# Fitting a minibinder to a Pedobacter DUF2383 protein

How does a small helical protein cover greasy side chains while also satisfying the charges and exposed backbone around them? That was the problem at this site on a DUF2383 domain-containing protein from Pedobacter, where helices bearing phenylalanines, lysines and glutamate meet a loop. Nothing was tested at the bench, so all structures and effects on binding here are a model's predictions.

The target, possibly one domain of the full protein: MKTIDDLQLENELQELYLVTKYWLSGLEFCKGELNFFRKLSSGYICNIKGKISNLQLLLQRTEMLERKIKEASLHVTAYLKFLEPIILDSTQNISILLLNKHLDLENEINILFEDFQYVKQEIFGAQDPLILTKAH

The 70-residue starting binder: SIEDEIRELAEFAEENGLSFQFALEAFIVFGDPEFLIEVLEATAKAYREMGVLTEEQLEEVNRRIREASQ

Predicted starting complex, target first:
Amino acid sequence: MKTIDDLQLENELQELYLVTKYWLSGLEFCKGELNFFRKLSSGYICNIKGKISNLQLLLQRTEMLERKIKEASLHVTAYLKFLEPIILDSTQNISILLLNKHLDLENEINILFEDFQYVKQEIFGAQDPLILTKAH
Amino acid sequence: SIEDEIRELAEFAEENGLSFQFALEAFIVFGDPEFLIEVLEATAKAYREMGVLTEEQLEEVNRRIREASQ
């Protein structure tokens, strides 16, 4: 029979896992939107130059953000691979190392998503708040 | 042409897993407002040619055309 402490540990591990999967999904979503923006910026039907006052700077920020997304995806994937055996083996404890890795990733991801929202707002402005709110 | 460019962009959006609604809004935001109706018609045509245009998506395009005609 599982104790209250065993159930709390299982819930905490499940939360870490679900949040980690959420981060991966969010990173893939961000990647797709940035790829599309770069494709738009290379076409002729879009008057991006007239709608974005500092397009060159924005494109540089987009490229930097794409690199950060790639790096974050590697970090999150590595953490998930570290976490999965612990979830499958109910006798293992949540270590301080596991929790510190999660907190470091959370900070990295939060900063990255804030940067993405800023870039997206610069790209689309206030003209489409639905696009701005669908980053998750 | 607008039609050719919208077709290429719509195909690219599908390749990147972007929703119809996201692509439509991007075309509207970044398209030339003088050609908004042409952009909207090209969008519906592109998704129809890809075989993925739903009735809900067509209704959304028609709604946006009606709004643009005012």

The binder's first two helices faced the target. Each candidate was built on the best design so far, the baseline, and compared with it. Substitutions always refer to the binder.

## The two contact helices

The first candidate combined F12M and F30I, and it was a poorer predicted binder. In the baseline, binder F12 lay against target N35, F36 and K39, while binder F30 nestled among target L40, I48, I52, I123 and their neighbours. Both replacements stayed hydrophobic, yet the model could not place the binder reliably. Shape may have mattered as well as greasiness.

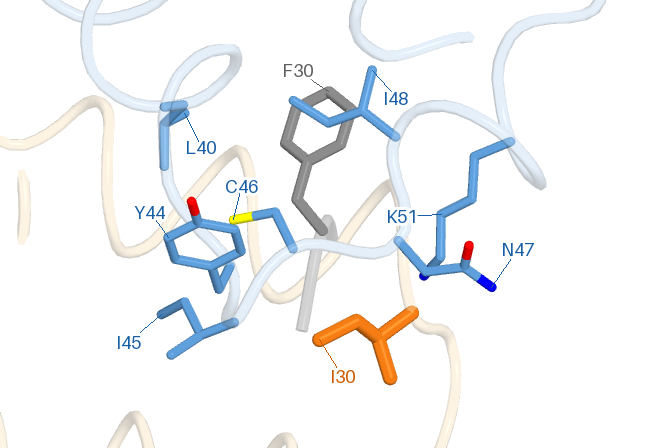
F30I overlaid on the baseline pose near target L40, I48 and K51, with the old side chain gray, the new one orange and target residues blue. These views use one predicted model apiece and draw its polar contacts as dashes; some don't hold up in repeat predictions, and the text doesn't count them.

Next came E5D with I28Y, a much poorer predicted binder. Binder E5 had hydrogen-bonded to the backbone of target Y44 and I45, whereas binder I28 only grazed target K51. Aspartate reaches one carbon less far and tyrosine adds bulk, but without a trustworthy pose neither could be singled out.

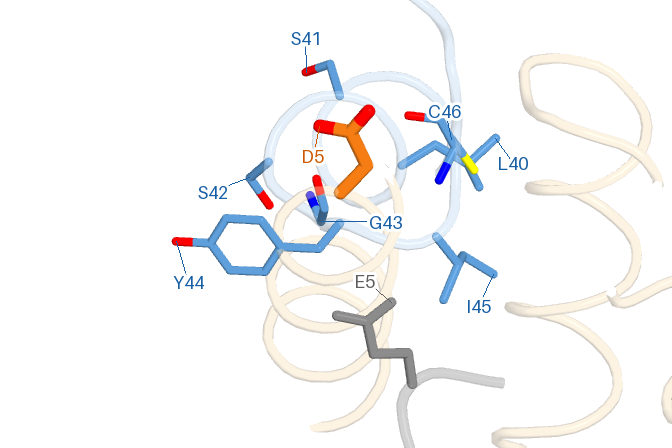
E5D overlaid on the baseline pose beside target G43, Y44 and I45.

F22G with E25H made a far poorer predicted binder, again with no dependable pose. Binder F22 had covered target E33, F36 and F124, and binder E25 sat near the like charge of target D128. Any relief from that repulsion was probably outweighed by trading a ring for glycine, which offers no side chain and destabilizes helices.

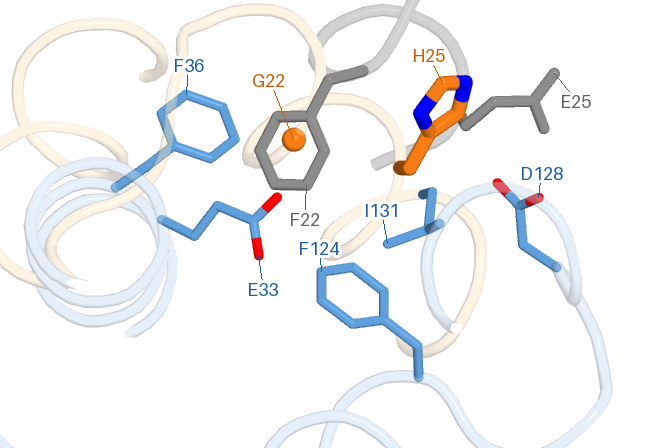
F22G and E25H overlaid on the baseline pose near target F36, F124 and D128.

F12D with V29A gave a better predicted binder. Where the phenylalanine had only leaned on target K39, the aspartate formed a salt bridge with it. Alanine at 29 still touched target F124, although the backbone hydrogen bond to target K51 went. The pose shifted, bringing binder L9 and A23 onto target F36 and binder F22 onto target F37, while binder F30 left target C46 and F124. The charge pair, a closer fit or both may have helped. This became the baseline.

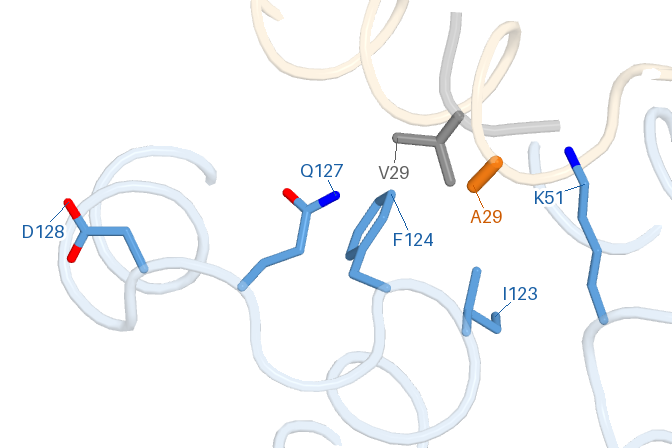
V29A near target K51, I123 and F124.

## The end of helix 2

With F30S and G31Y, the candidate was a much poorer predicted binder. Binder F30 had been resting on target F37, L40, S41 and I123, and binder G31 only brushed target I45 and K51. No reliable pose emerged. Serine could hardly fill the ring's hydrophobic space, and tyrosine may have crowded the loop.

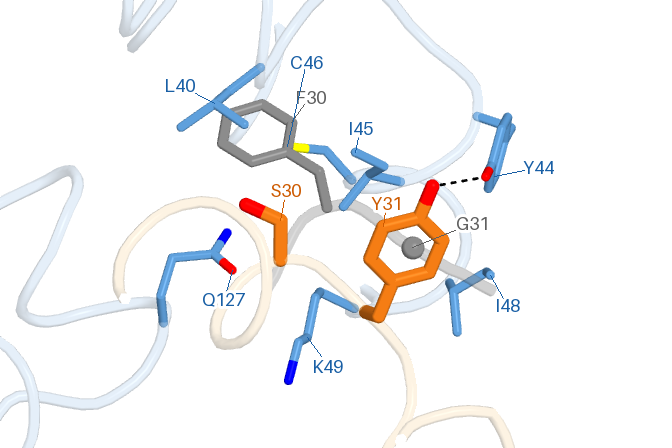
F30S and G31Y near target L40, I45 and I48.

## Around the target's phenylalanines

L9R and L18T together yielded a far poorer predicted binder that the model could not position with confidence. Both leucines had touched target F36, with binder L9 also beside target K39. Arginine plausibly brought an unwelcome positive charge near that lysine, while threonine offered less nonpolar cover.

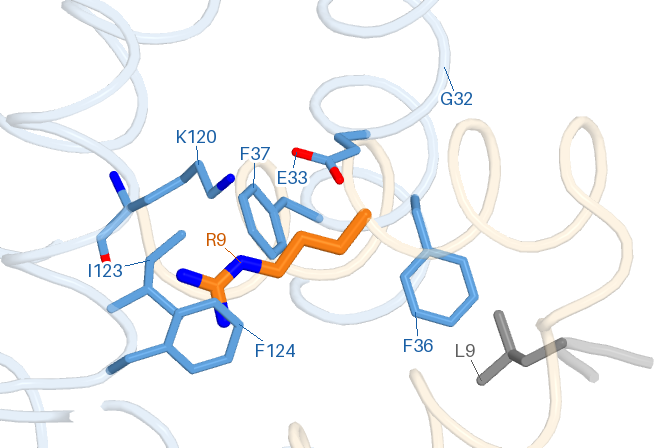
L9R overlaid on the baseline pose, with target E33, F36 and F37.

The candidate carrying E5Y and F22N was a much poorer predicted binder. Binder E5 now touched only target Y44, but binder F22 spanned target E33, F36, F37, F124 and A135. The pose became uncertain, perhaps because a small polar amide could not substitute for a ring among aromatics.

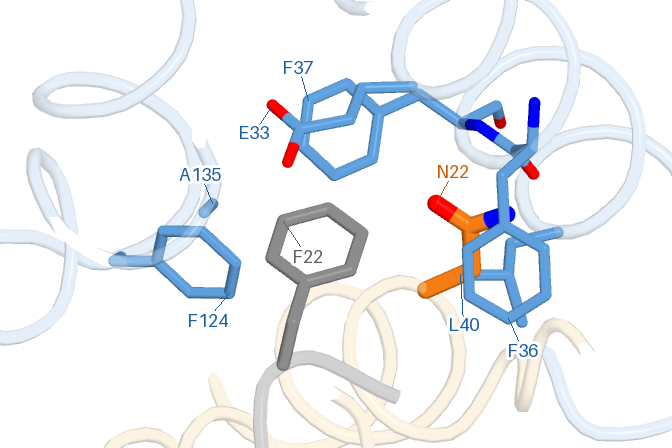
F22N overlaid on the baseline pose near target F36, F37 and F124.

## Along the target loop

S1A with E5Y left the design about as good a predicted binder as before. Alanine settled against target Y44, which serine had just skimmed, and tyrosine extended position 5's contacts to target G43 and I45. The extra packing brought no clear gain, so the baseline stayed. That tyrosine was tolerated here pointed to F22N as the previous candidate's main problem.

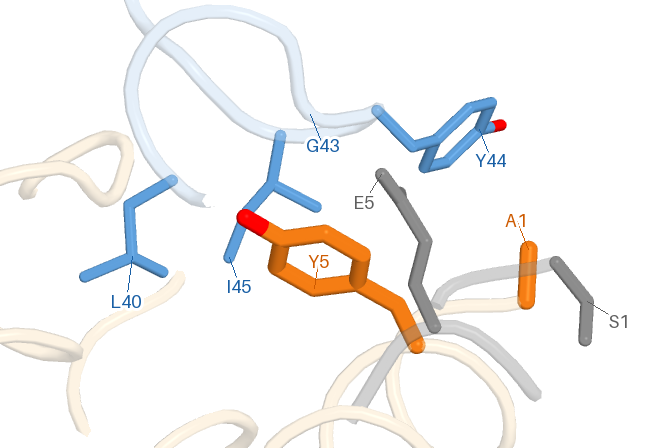
S1A and E5Y beside target G43, Y44 and I45.

G31V paired with F35N produced a better predicted binder. Glycine had hardly engaged the target, whereas the valine's backbone hydrogen-bonded to target K51. Binder F22 gained target K120, binder A26 gained target F37, and binder F30 returned to target C46. Valine may have steadied the loop, but position 35, in helix 3, had no lasting target contact either way and could have acted through the fold. Both substitutions entered the baseline.

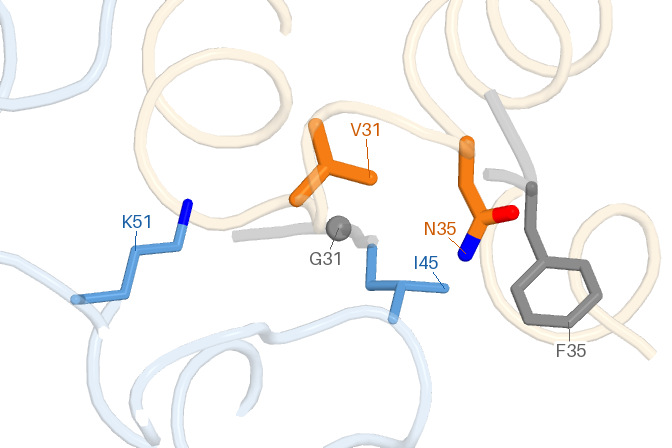
G31V and F35N, with target I45 and K51.

## The pocket beside target L40

F30N with L36A was a far poorer predicted binder. Asparagine kept the backbone hydrogen bond to target N47, but of the ring's partners, target F37, L40, S41, C46, L59 and I123, it retained only L40, while adding I48. The pose shifted and binder F22, A26 and F27 each lost a contact. An underfilled pocket seemed the likely cause, although L36A, away from the target, might have weakened the fold.

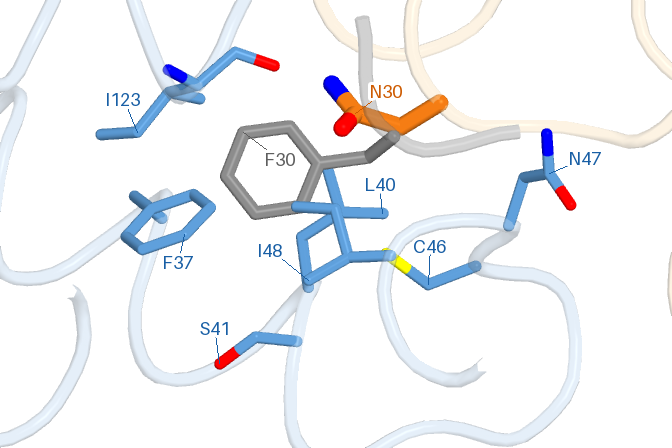
F30N among target F37, L40, C46 and I123.

Combining E5D and F30Y also made a much poorer predicted binder. Aspartate stayed against target Y44 and I45 but lacked the backbone hydrogen bonds that E5 made in this baseline. Tyrosine hydrogen-bonded to the backbone of target I123 and touched target I48 and I52 instead of S41 and L59. Binder A23 and A26 came away from target F36, suggesting that accommodating the hydroxyl cost packing elsewhere, though E5D may have shared the blame.

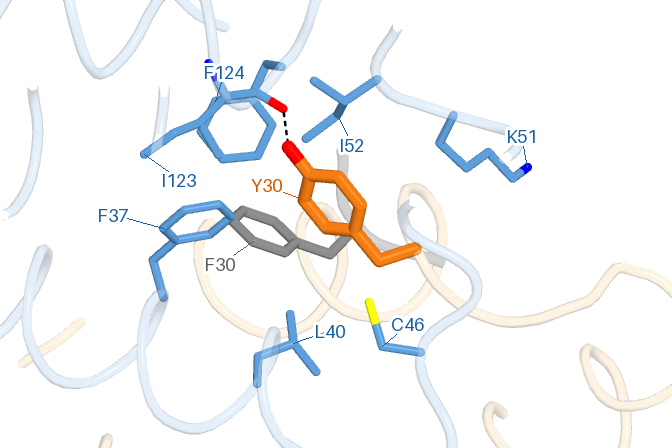
F30Y among target F37, L40, I52 and I123.

## The face of helix 2

A29L with V31Y resulted in a far poorer predicted binder, with no credible pose. Binder A29 had fitted against target I123 and F124, and binder V31 had supplied the backbone bond to target K51. Both replacements were larger, so crowding was a reasonable guess.

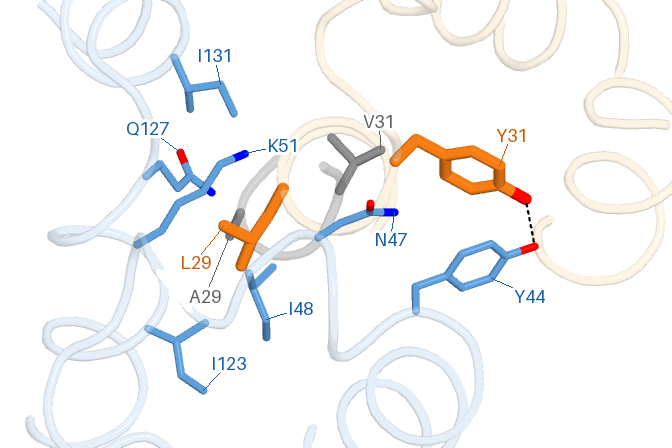
A29L and V31Y near target K51, I123 and Q127.

The next candidate, L18R with A26L, was a much poorer predicted binder. Arginine abandoned leucine's contacts with target G32, E33 and F36 for target F29. Leucine at 26 added target L40 and F124 to alanine's F36 and F37, but the pose moved, and binder I2 and E5 lost contacts with the target loop. The added bulk may have propped the helices apart, or the loss of L18 may have loosened them.

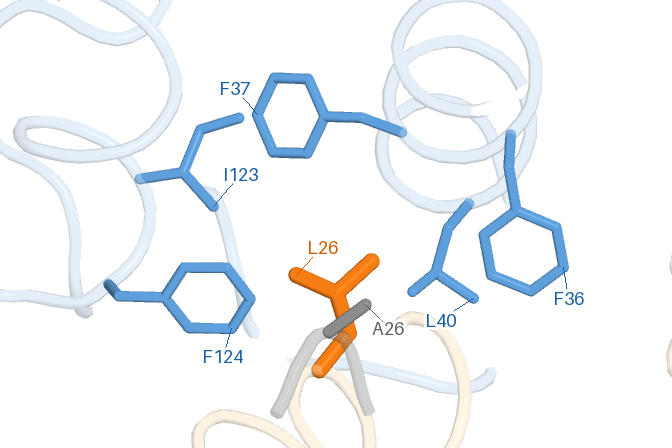
A26L against target F36, F37, L40 and F124.

E5I and A29N gave a far poorer predicted binder. Isoleucine still touched target Y44 and I45, but its side chain could not hydrogen-bond to their backbone. Asparagine only skimmed target I123 and F124, where alanine had packed, and binder F22, A23 and A26 each lost a contact. Each substitution seemingly put the wrong polarity in its place.

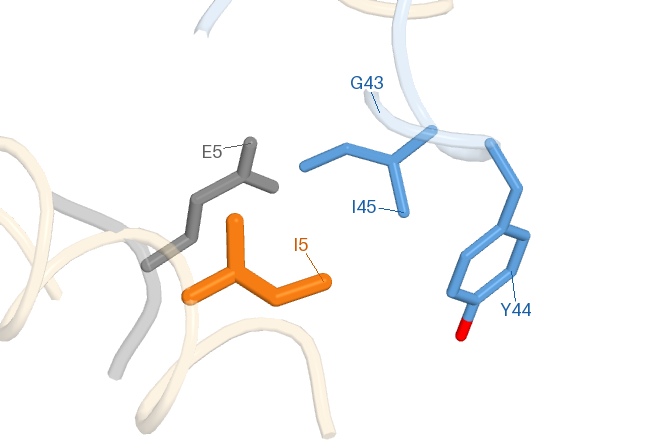
E5I beside target G43, Y44 and I45.

## The start of helix 2

F22L with M50A was a poorer predicted binder. Leucine held on to target E33, F37 and F124 but missed F36 and K120, and binder V31 lost its bond to target K51. Position 50 had no persistent target contact before or after. Leucine seemed a partial stand-in for the ring, though an effect of M50A on the fold could not be excluded.

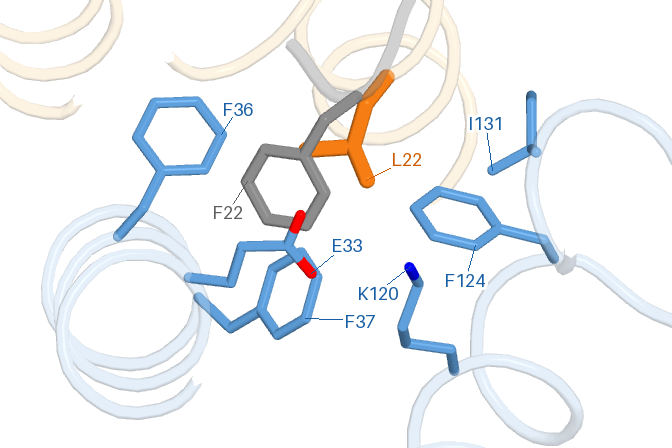
F22L near target E33, F36, F37 and F124.

F22I with F27L proved a much poorer predicted binder. Isoleucine kept only target E33, and leucine at 27 retained target L40 but lost F36. Hydrogen bonds from binder E5 and D32 to the backbone of target I45 also disappeared. Removing two rings probably left the aromatic patch poorly covered, and isoleucine's branching may have compounded that.

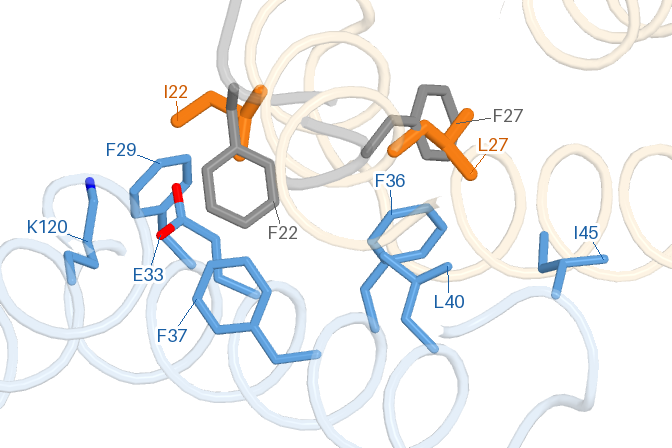
F22I and F27L near target E33, F36 and L40.

## What this target wants

The best design carried F12D, V29A, G31V and F35N. It was a far better predicted binder than the start, with a confidently modelled interface.

Its sequence: SIEDEIRELAEDAEENGLSFQFALEAFIAFVDPENLIEVLEATAKAYREMGVLTEEQLEEVNRRIREASQ

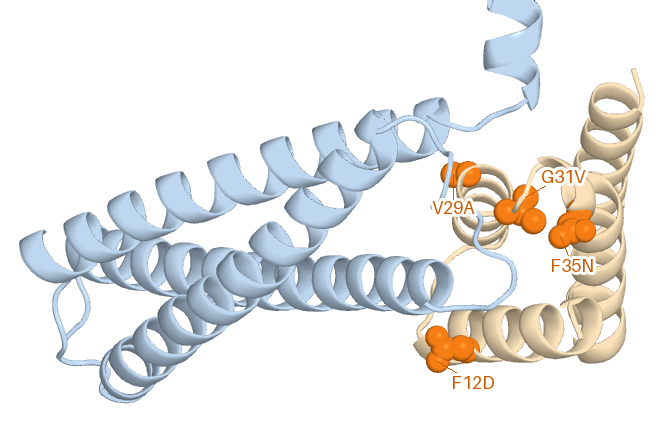
The final complex, with the target pale blue, the binder pale orange and side chains that differ from the start as orange spheres.

The predictions favored phenylalanine at binder 22, across target F36, F37 and F124, and at binder 30, in the pocket around target L40 and I123. Binder L9, L18 and F27 completed the nonpolar cover of target F36, while alanines at 26 and 29 appeared to let helix 2 lie close.

At the edges, the favored design paired binder D12 with target K39 and made hydrogen bonds from binder E5 to the backbone of target Y44 and I45, although tyrosine at 5 was tolerated in an earlier baseline. The backbones of binder F30, V31 and D32 bonded to target N47, K51 and I45, respectively.

Because substitutions came in pairs, individual preferences remain inferences. The predictions argued against replacing either central phenylalanine, enlarging 26 or 29, placing tyrosine at 31, or putting arginine at 9 or 18. They favored a close-fitting aromatic centre bordered by polar groups with partners within reach.